User: The target is a DNA-binding protein with this sequence: MAEYGEWNRKGASLSDVTAKKEYGVDREFIIKGINAGKLEFREGSIYGNPYIKVLRRQLEEYIAEELGKEYLNKAKNRTELRKIKKEIAEVECRLASLKLEKTALERLLEK

The starting minibinder is: GFPRSVRELKDYARAVKRRLENDDEAFDDVHDYKDDFFMSYSRLLKAVGSLKELEELISVRKSFESDMERLEREYYQ

Nothing here is measured; all structures and effects on binding are computed predictions.

In the first trial, does the binder with H31F, S42P and L54R retain less affinity than the starting design?

Expert: Yes, it is predicted to retain less. Originally, binder H31 rests against target K86, E87 and E90, S42 hydrogen-bonds to target S97, and L54 meets target A104, L105 and L108. The variant cannot be placed reliably. Proline may disrupt the binder's second helix, and arginine may suit the nonpolar patch poorly, but the three effects cannot be separated. The start remains the working design.

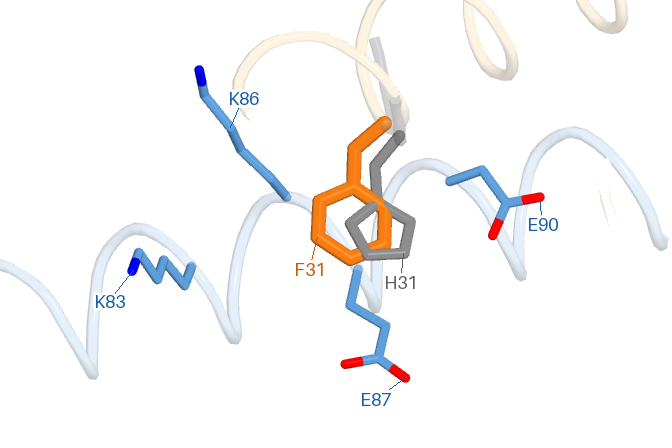
H31F is overlaid on the earlier pose near target K83, K86, E87 and E90, with the old side chain gray, the new one orange and target residues blue. Only one of the repeated predictions is pictured each time, with dashes for its possible hydrogen bonds; the description keeps to bonds found in a majority of the models.

User: Does the L45F variant bind less or more avidly than the working design?

Expert: Less avidly, by prediction, so leucine stays. In the binder's second helix, L45 fits against target L100 and E101. Phenylalanine yields no dependable pose, perhaps because its ring is too bulky for that space.

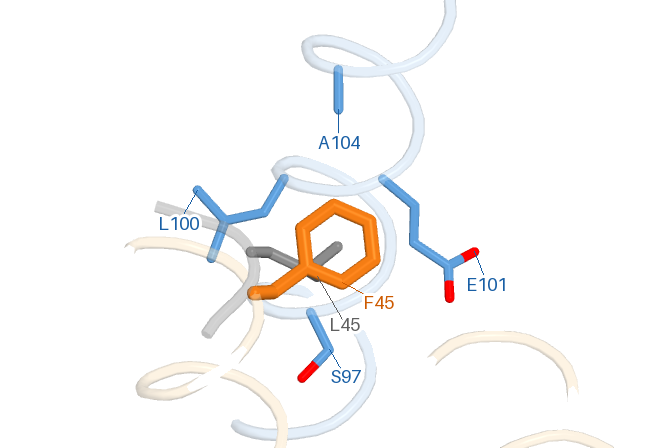
L45F is shown with target S97, L100, E101 and A104.

User: Suppose F38Q is introduced. What happens to binding?

Expert: Little change is predicted, and F38 is kept. Its ring lies along target C93, R94 and S97, while its backbone hydrogen-bonds to S97. The glutamine variant's placement is uncertain, so contacts cannot explain the tolerance.

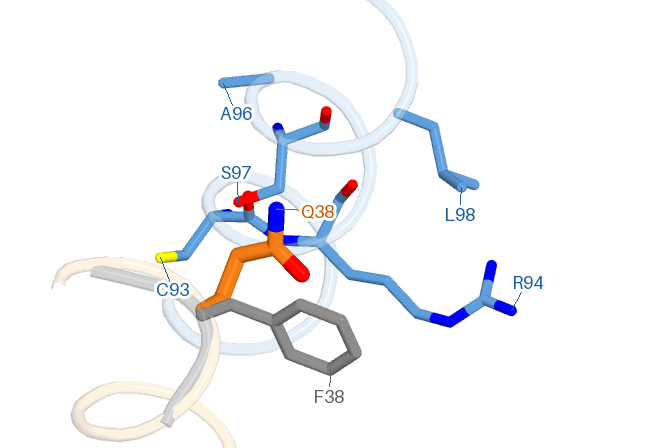
F38Q is overlaid on the earlier pose beside target C93, R94, A96, S97 and L98.

User: Does S42L leave the binder with less affinity?

Expert: Yes, predicted affinity falls, and the substitution is dropped. Leucine cannot make serine's side-chain hydrogen bond to target S97 and needs more room. Either could matter, though there is no trustworthy pose to check.

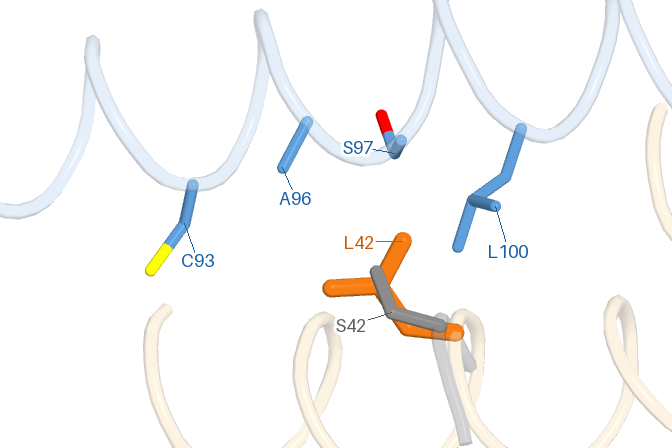
S42L appears with target C93, A96, S97 and L100.

User: With D28A, D32Y and F38Y together, is binding less or more avid?

Expert: More avid in the prediction, and this becomes the working design. Binder Y38 keeps the ring's packing against target C93, R94 and S97 and adds a hydrogen bond to R94. D28A gives up a hydrogen bond to target T18 but removes a negative charge near target E22. D32Y loses a salt bridge to target K86 and finds no stable replacement. Elsewhere, binder E25 leaves target L14, and binder D29 loses its bridge to target K21. The new hydrogen bond or reduced repulsion may outweigh these losses, but no single substitution can take the credit.

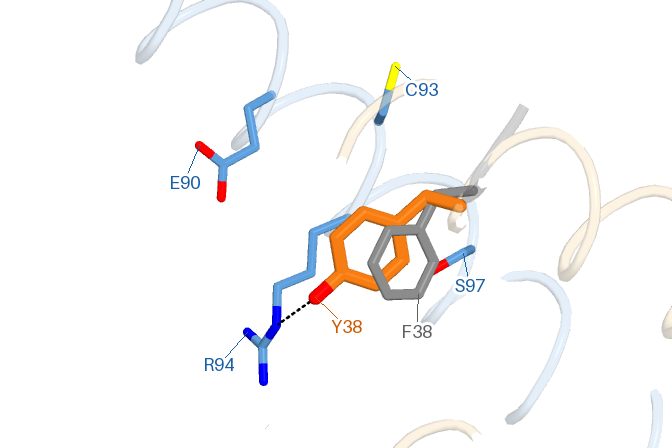
F38Y is shown beside target E90, C93, R94 and S97.

User: What happens if D35Y is added?

Expert: Predicted binding improves greatly, so it is carried forward. Binder D35, in the second helix, touches target E90 and C93 and hydrogen-bonds to the E90 backbone. Tyrosine loses that bond but extends the packing to target A89. It probably helps by covering more of the target helix while removing an acid beside E90. Binder E25 also regains target L14 and forms a salt bridge with target K53, and binder D29 pairs with target K86.

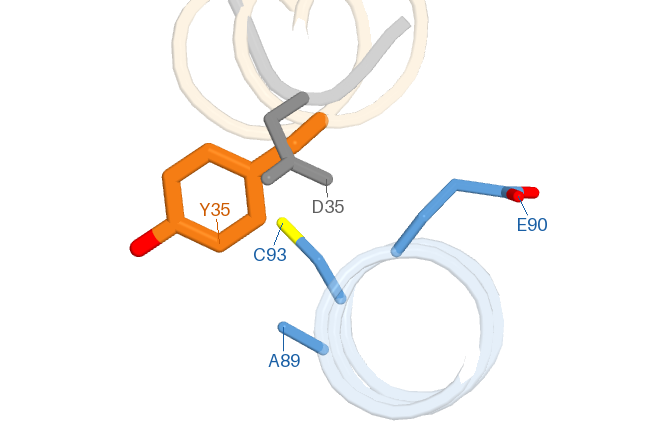
D35Y appears with target A89, E90 and C93.

User: Does the G49K variant retain less affinity?

Expert: No, it is expected to retain about the same, and glycine stays. This binder loop position only grazes target L108 and K111, and lysine merely brushes L108, apparently finding no partner for its charge.

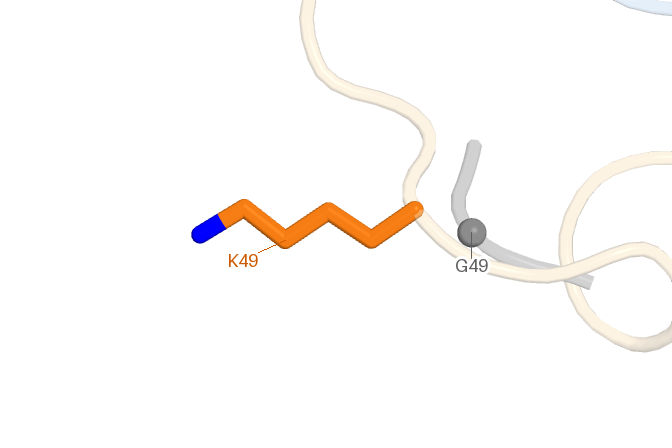
G49K is shown with no target residue close enough to draw.

User: Does S50A make binding less or more avid?

Expert: Far less avid, as modelled, so serine is retained. Binder S50 hardly touches target L108, and the variant has no reliable pose, so direct contacts do not explain the drop. S50 sits in the loop just before the third helix, where a small polar side chain can cap exposed backbone groups. Alanine may remove that support.

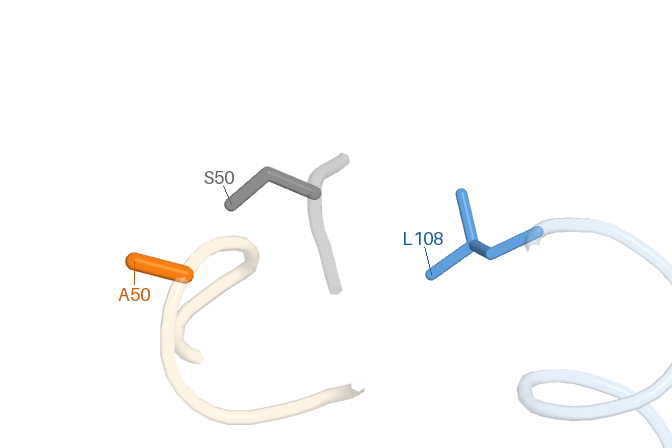
S50A is overlaid on the earlier pose near target L108.

User: Suppose the next trial makes Y75W. What follows?

Expert: Probably little change in predicted binding, and Y75 remains. From the binder's third helix, tyrosine rests on target loop residues K10 and G11. Tryptophan touches only K10, so the larger ring seems to offer nothing extra.

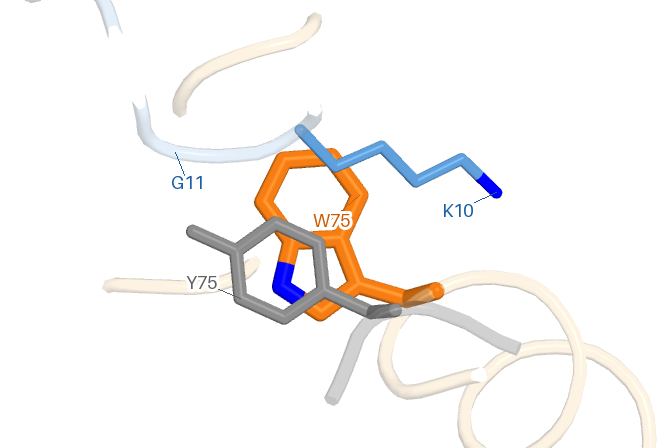
Y75W is shown by target K10 and G11.

User: Does Y41E cost affinity?

Expert: No, computed affinity is about the same, and the working design keeps Y41. Tyrosine leans on target S97 and hydrogen-bonds to target E101, whereas glutamate hydrogen-bonds to S97. Binder L45 gains contact with S97 while binder R61 loses target L98, so the changes may balance.

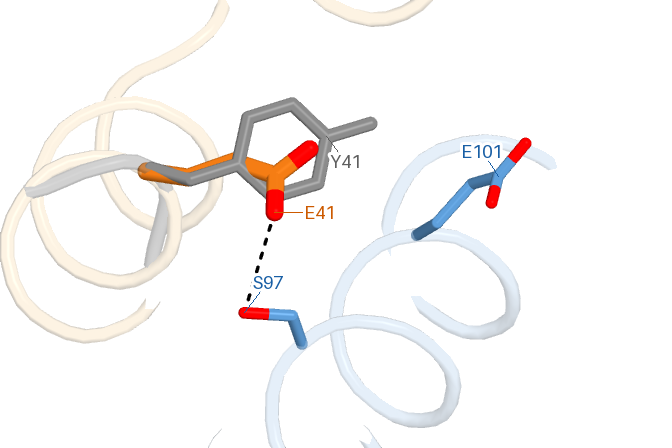
Y41E appears with target S97 and E101.

User: Does the L45H variant bind less or more avidly?

Expert: Much less avidly, according to the prediction, so L45 stays. Its packing against target L100 and E101 gives way to an uncertain pose. Both rings tried here fare worse than leucine, which suggests that shape matters, and histidine's polarity may add a further penalty.

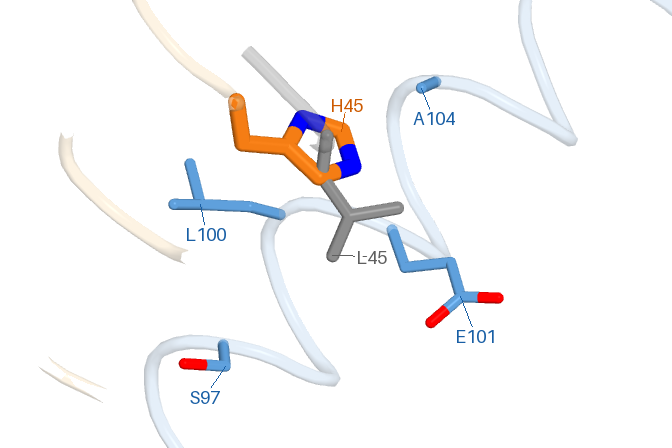
L45H is shown among target S97, L100, E101 and A104.

User: What would H31R do to binding?

Expert: It is predicted to weaken it, and is not kept. Binder H31 lies against target K86 and E87 and hydrogen-bonds to target E90. Arginine forms salt bridges with both acids, and binder Y32 gains a hydrogen bond to K86. However, binder E25 and D29 lose their bridges to target K53 and K86, and binder Y35 slips off E90. The longer side chain may gain its partners at its neighbours' expense.

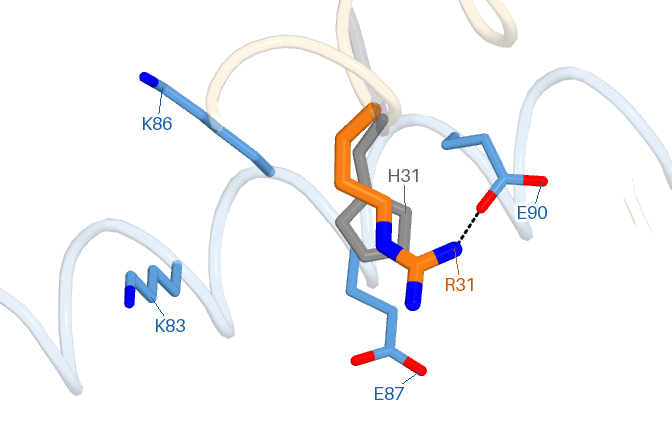
H31R appears beside target K83, K86, E87 and E90.

User: Does the L54A variant hold less affinity?

Expert: No, about the same is predicted, though leucine stays. In the binder's third helix, L54 covers target A104, L105 and L108, while alanine only skims the two leucines. The contacts do not explain why losing that packing costs so little.

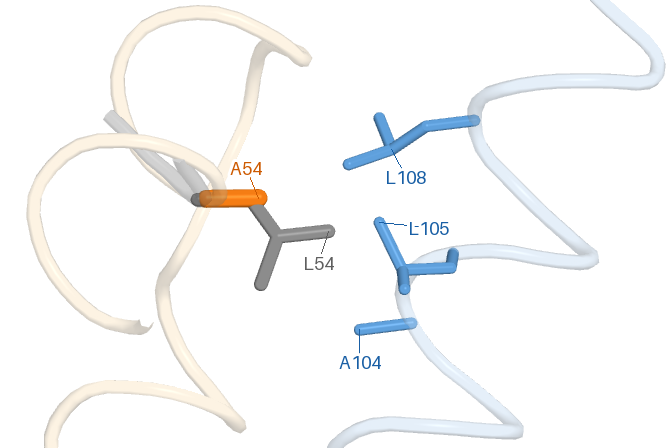
L54A is shown with target A104, L105 and L108.

User: Do F27W, H31Y and S42T together make binding less or more avid?

Expert: Less avid in the prediction, so none is adopted. Neither ring at binder position 27 holds a steady target contact. Binder Y31 packs against target K86, E87 and E90 but lacks histidine's hydrogen bond to E90. Binder T42 presses on target L100, which serine now only grazes. Binder R19 gains a hydrogen bond to target Y47, while binder E25 and D29 again lose their bridges to target K53 and K86. Those losses may matter, but the responsible substitution is unclear.

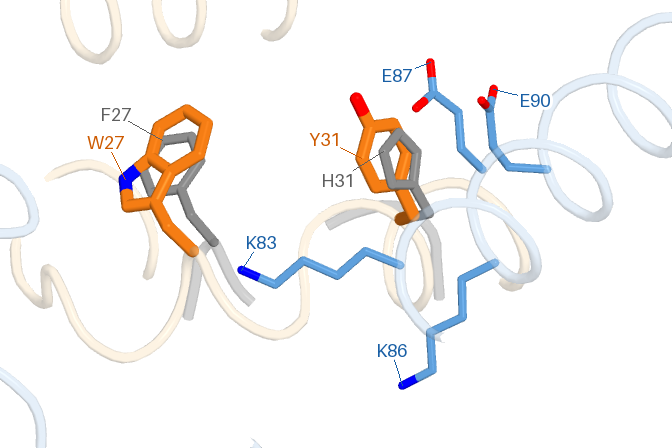
H31Y and F27W appear with target K83, K86, E87 and E90.

User: Suppose S50N is introduced. How does binding respond?

Expert: It is expected to change little, and S50 remains. Asparagine, like serine, scarcely reaches target L108. Both are good at capping helices and alanine is not, which fits a structural role for this position.

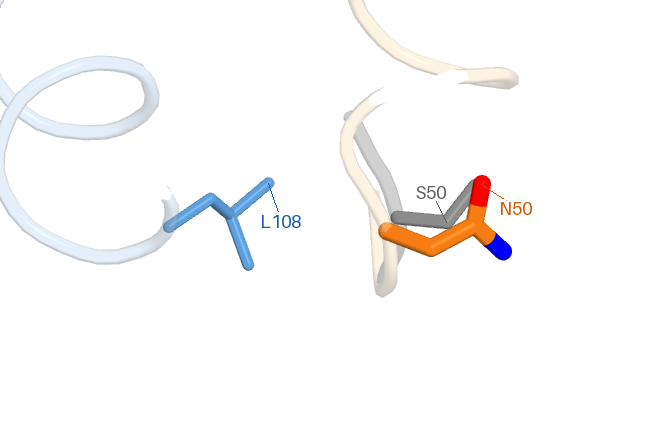
S50N is shown near target L108.

User: Does the E25D variant retain less affinity?

Expert: No, it is predicted to hold more, and becomes the working design. Early in the binder's second helix, D25 preserves the hydrogen bonds to target S15, its backbone, and target T18. It gives up packing on target L14 and the salt bridge to target K53. Contacts alone do not explain the gain, though a shorter, less flexible side chain may make those hydrogen bonds at lower cost.

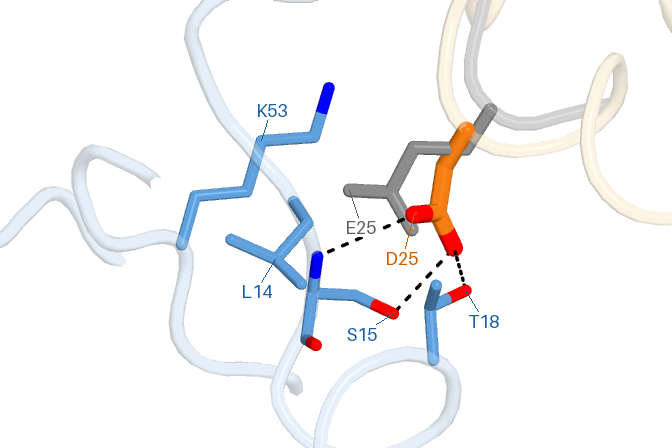
E25D appears with target L14, S15, T18 and K53.

User: Does Y32D make the binder less or more avid?

Expert: More avid, by prediction, and it is kept. Binder Y32 has no lasting target contact, whereas aspartate packs against target K86 and restores the original salt bridge. Binder D24 also gains a hydrogen bond to the backbone of target G11. This suggests that the earlier triple substitution improves the design despite D32Y.

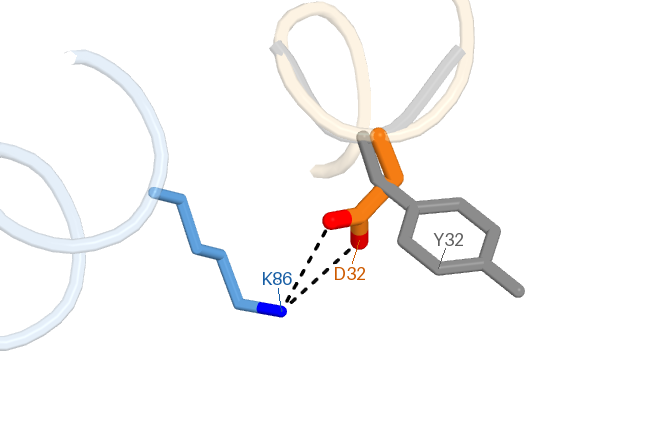
Y32D is shown beside target K86.

User: Which design ranks best overall?

Expert: The one carrying E25D, D28A, D35Y and F38Y, with D32 as at the start. It is predicted to bind far better than the starting design, with a confidently modelled interface. Its sequence is: GFPRSVRELKDYARAVKRRLENDDDAFADVHDYKYDFYMSYSRLLKAVGSLKELEELISVRKSFESDMERLEREYYQ

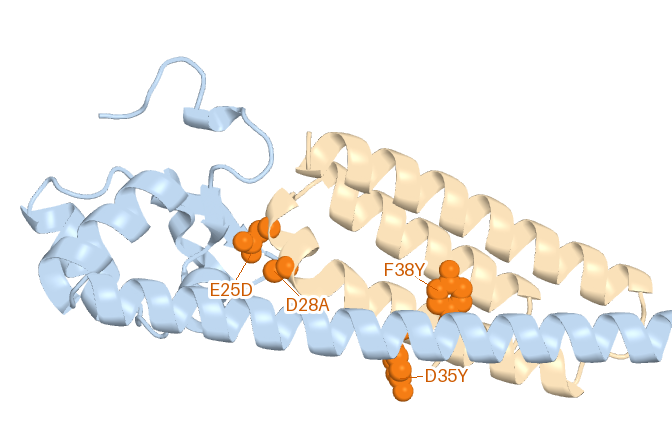
The whole complex shows the target in pale blue and the binder in pale orange, with side chains that differ from the start as orange spheres.

User: What does this target want from a binder?

Expert: The predictions favor a binder whose second and third helices lie along the target helix from K86 to L109. Tyrosine at binder position 35, covering target A89, E90 and C93, gives the largest gain. Tyrosine also fits at 38, though its own contribution is not isolated. Binder position 45 favors leucine against target L100 and E101.

Among polar residues, the predictions favor binder D25 for hydrogen bonds to target S15 and T18, D32 opposite target K86, and H31 beside target E90. They also favor keeping serine at binder position 42, and serine or asparagine at 50. Binder positions 41, 49, 54 and 75 tolerate the single substitutions tried, without benefit.

The changes to avoid in the binder are rings at 45, alanine at 50, leucine at 42, tyrosine at 32 and arginine at 31, where new salt bridges come with weaker predicted binding overall.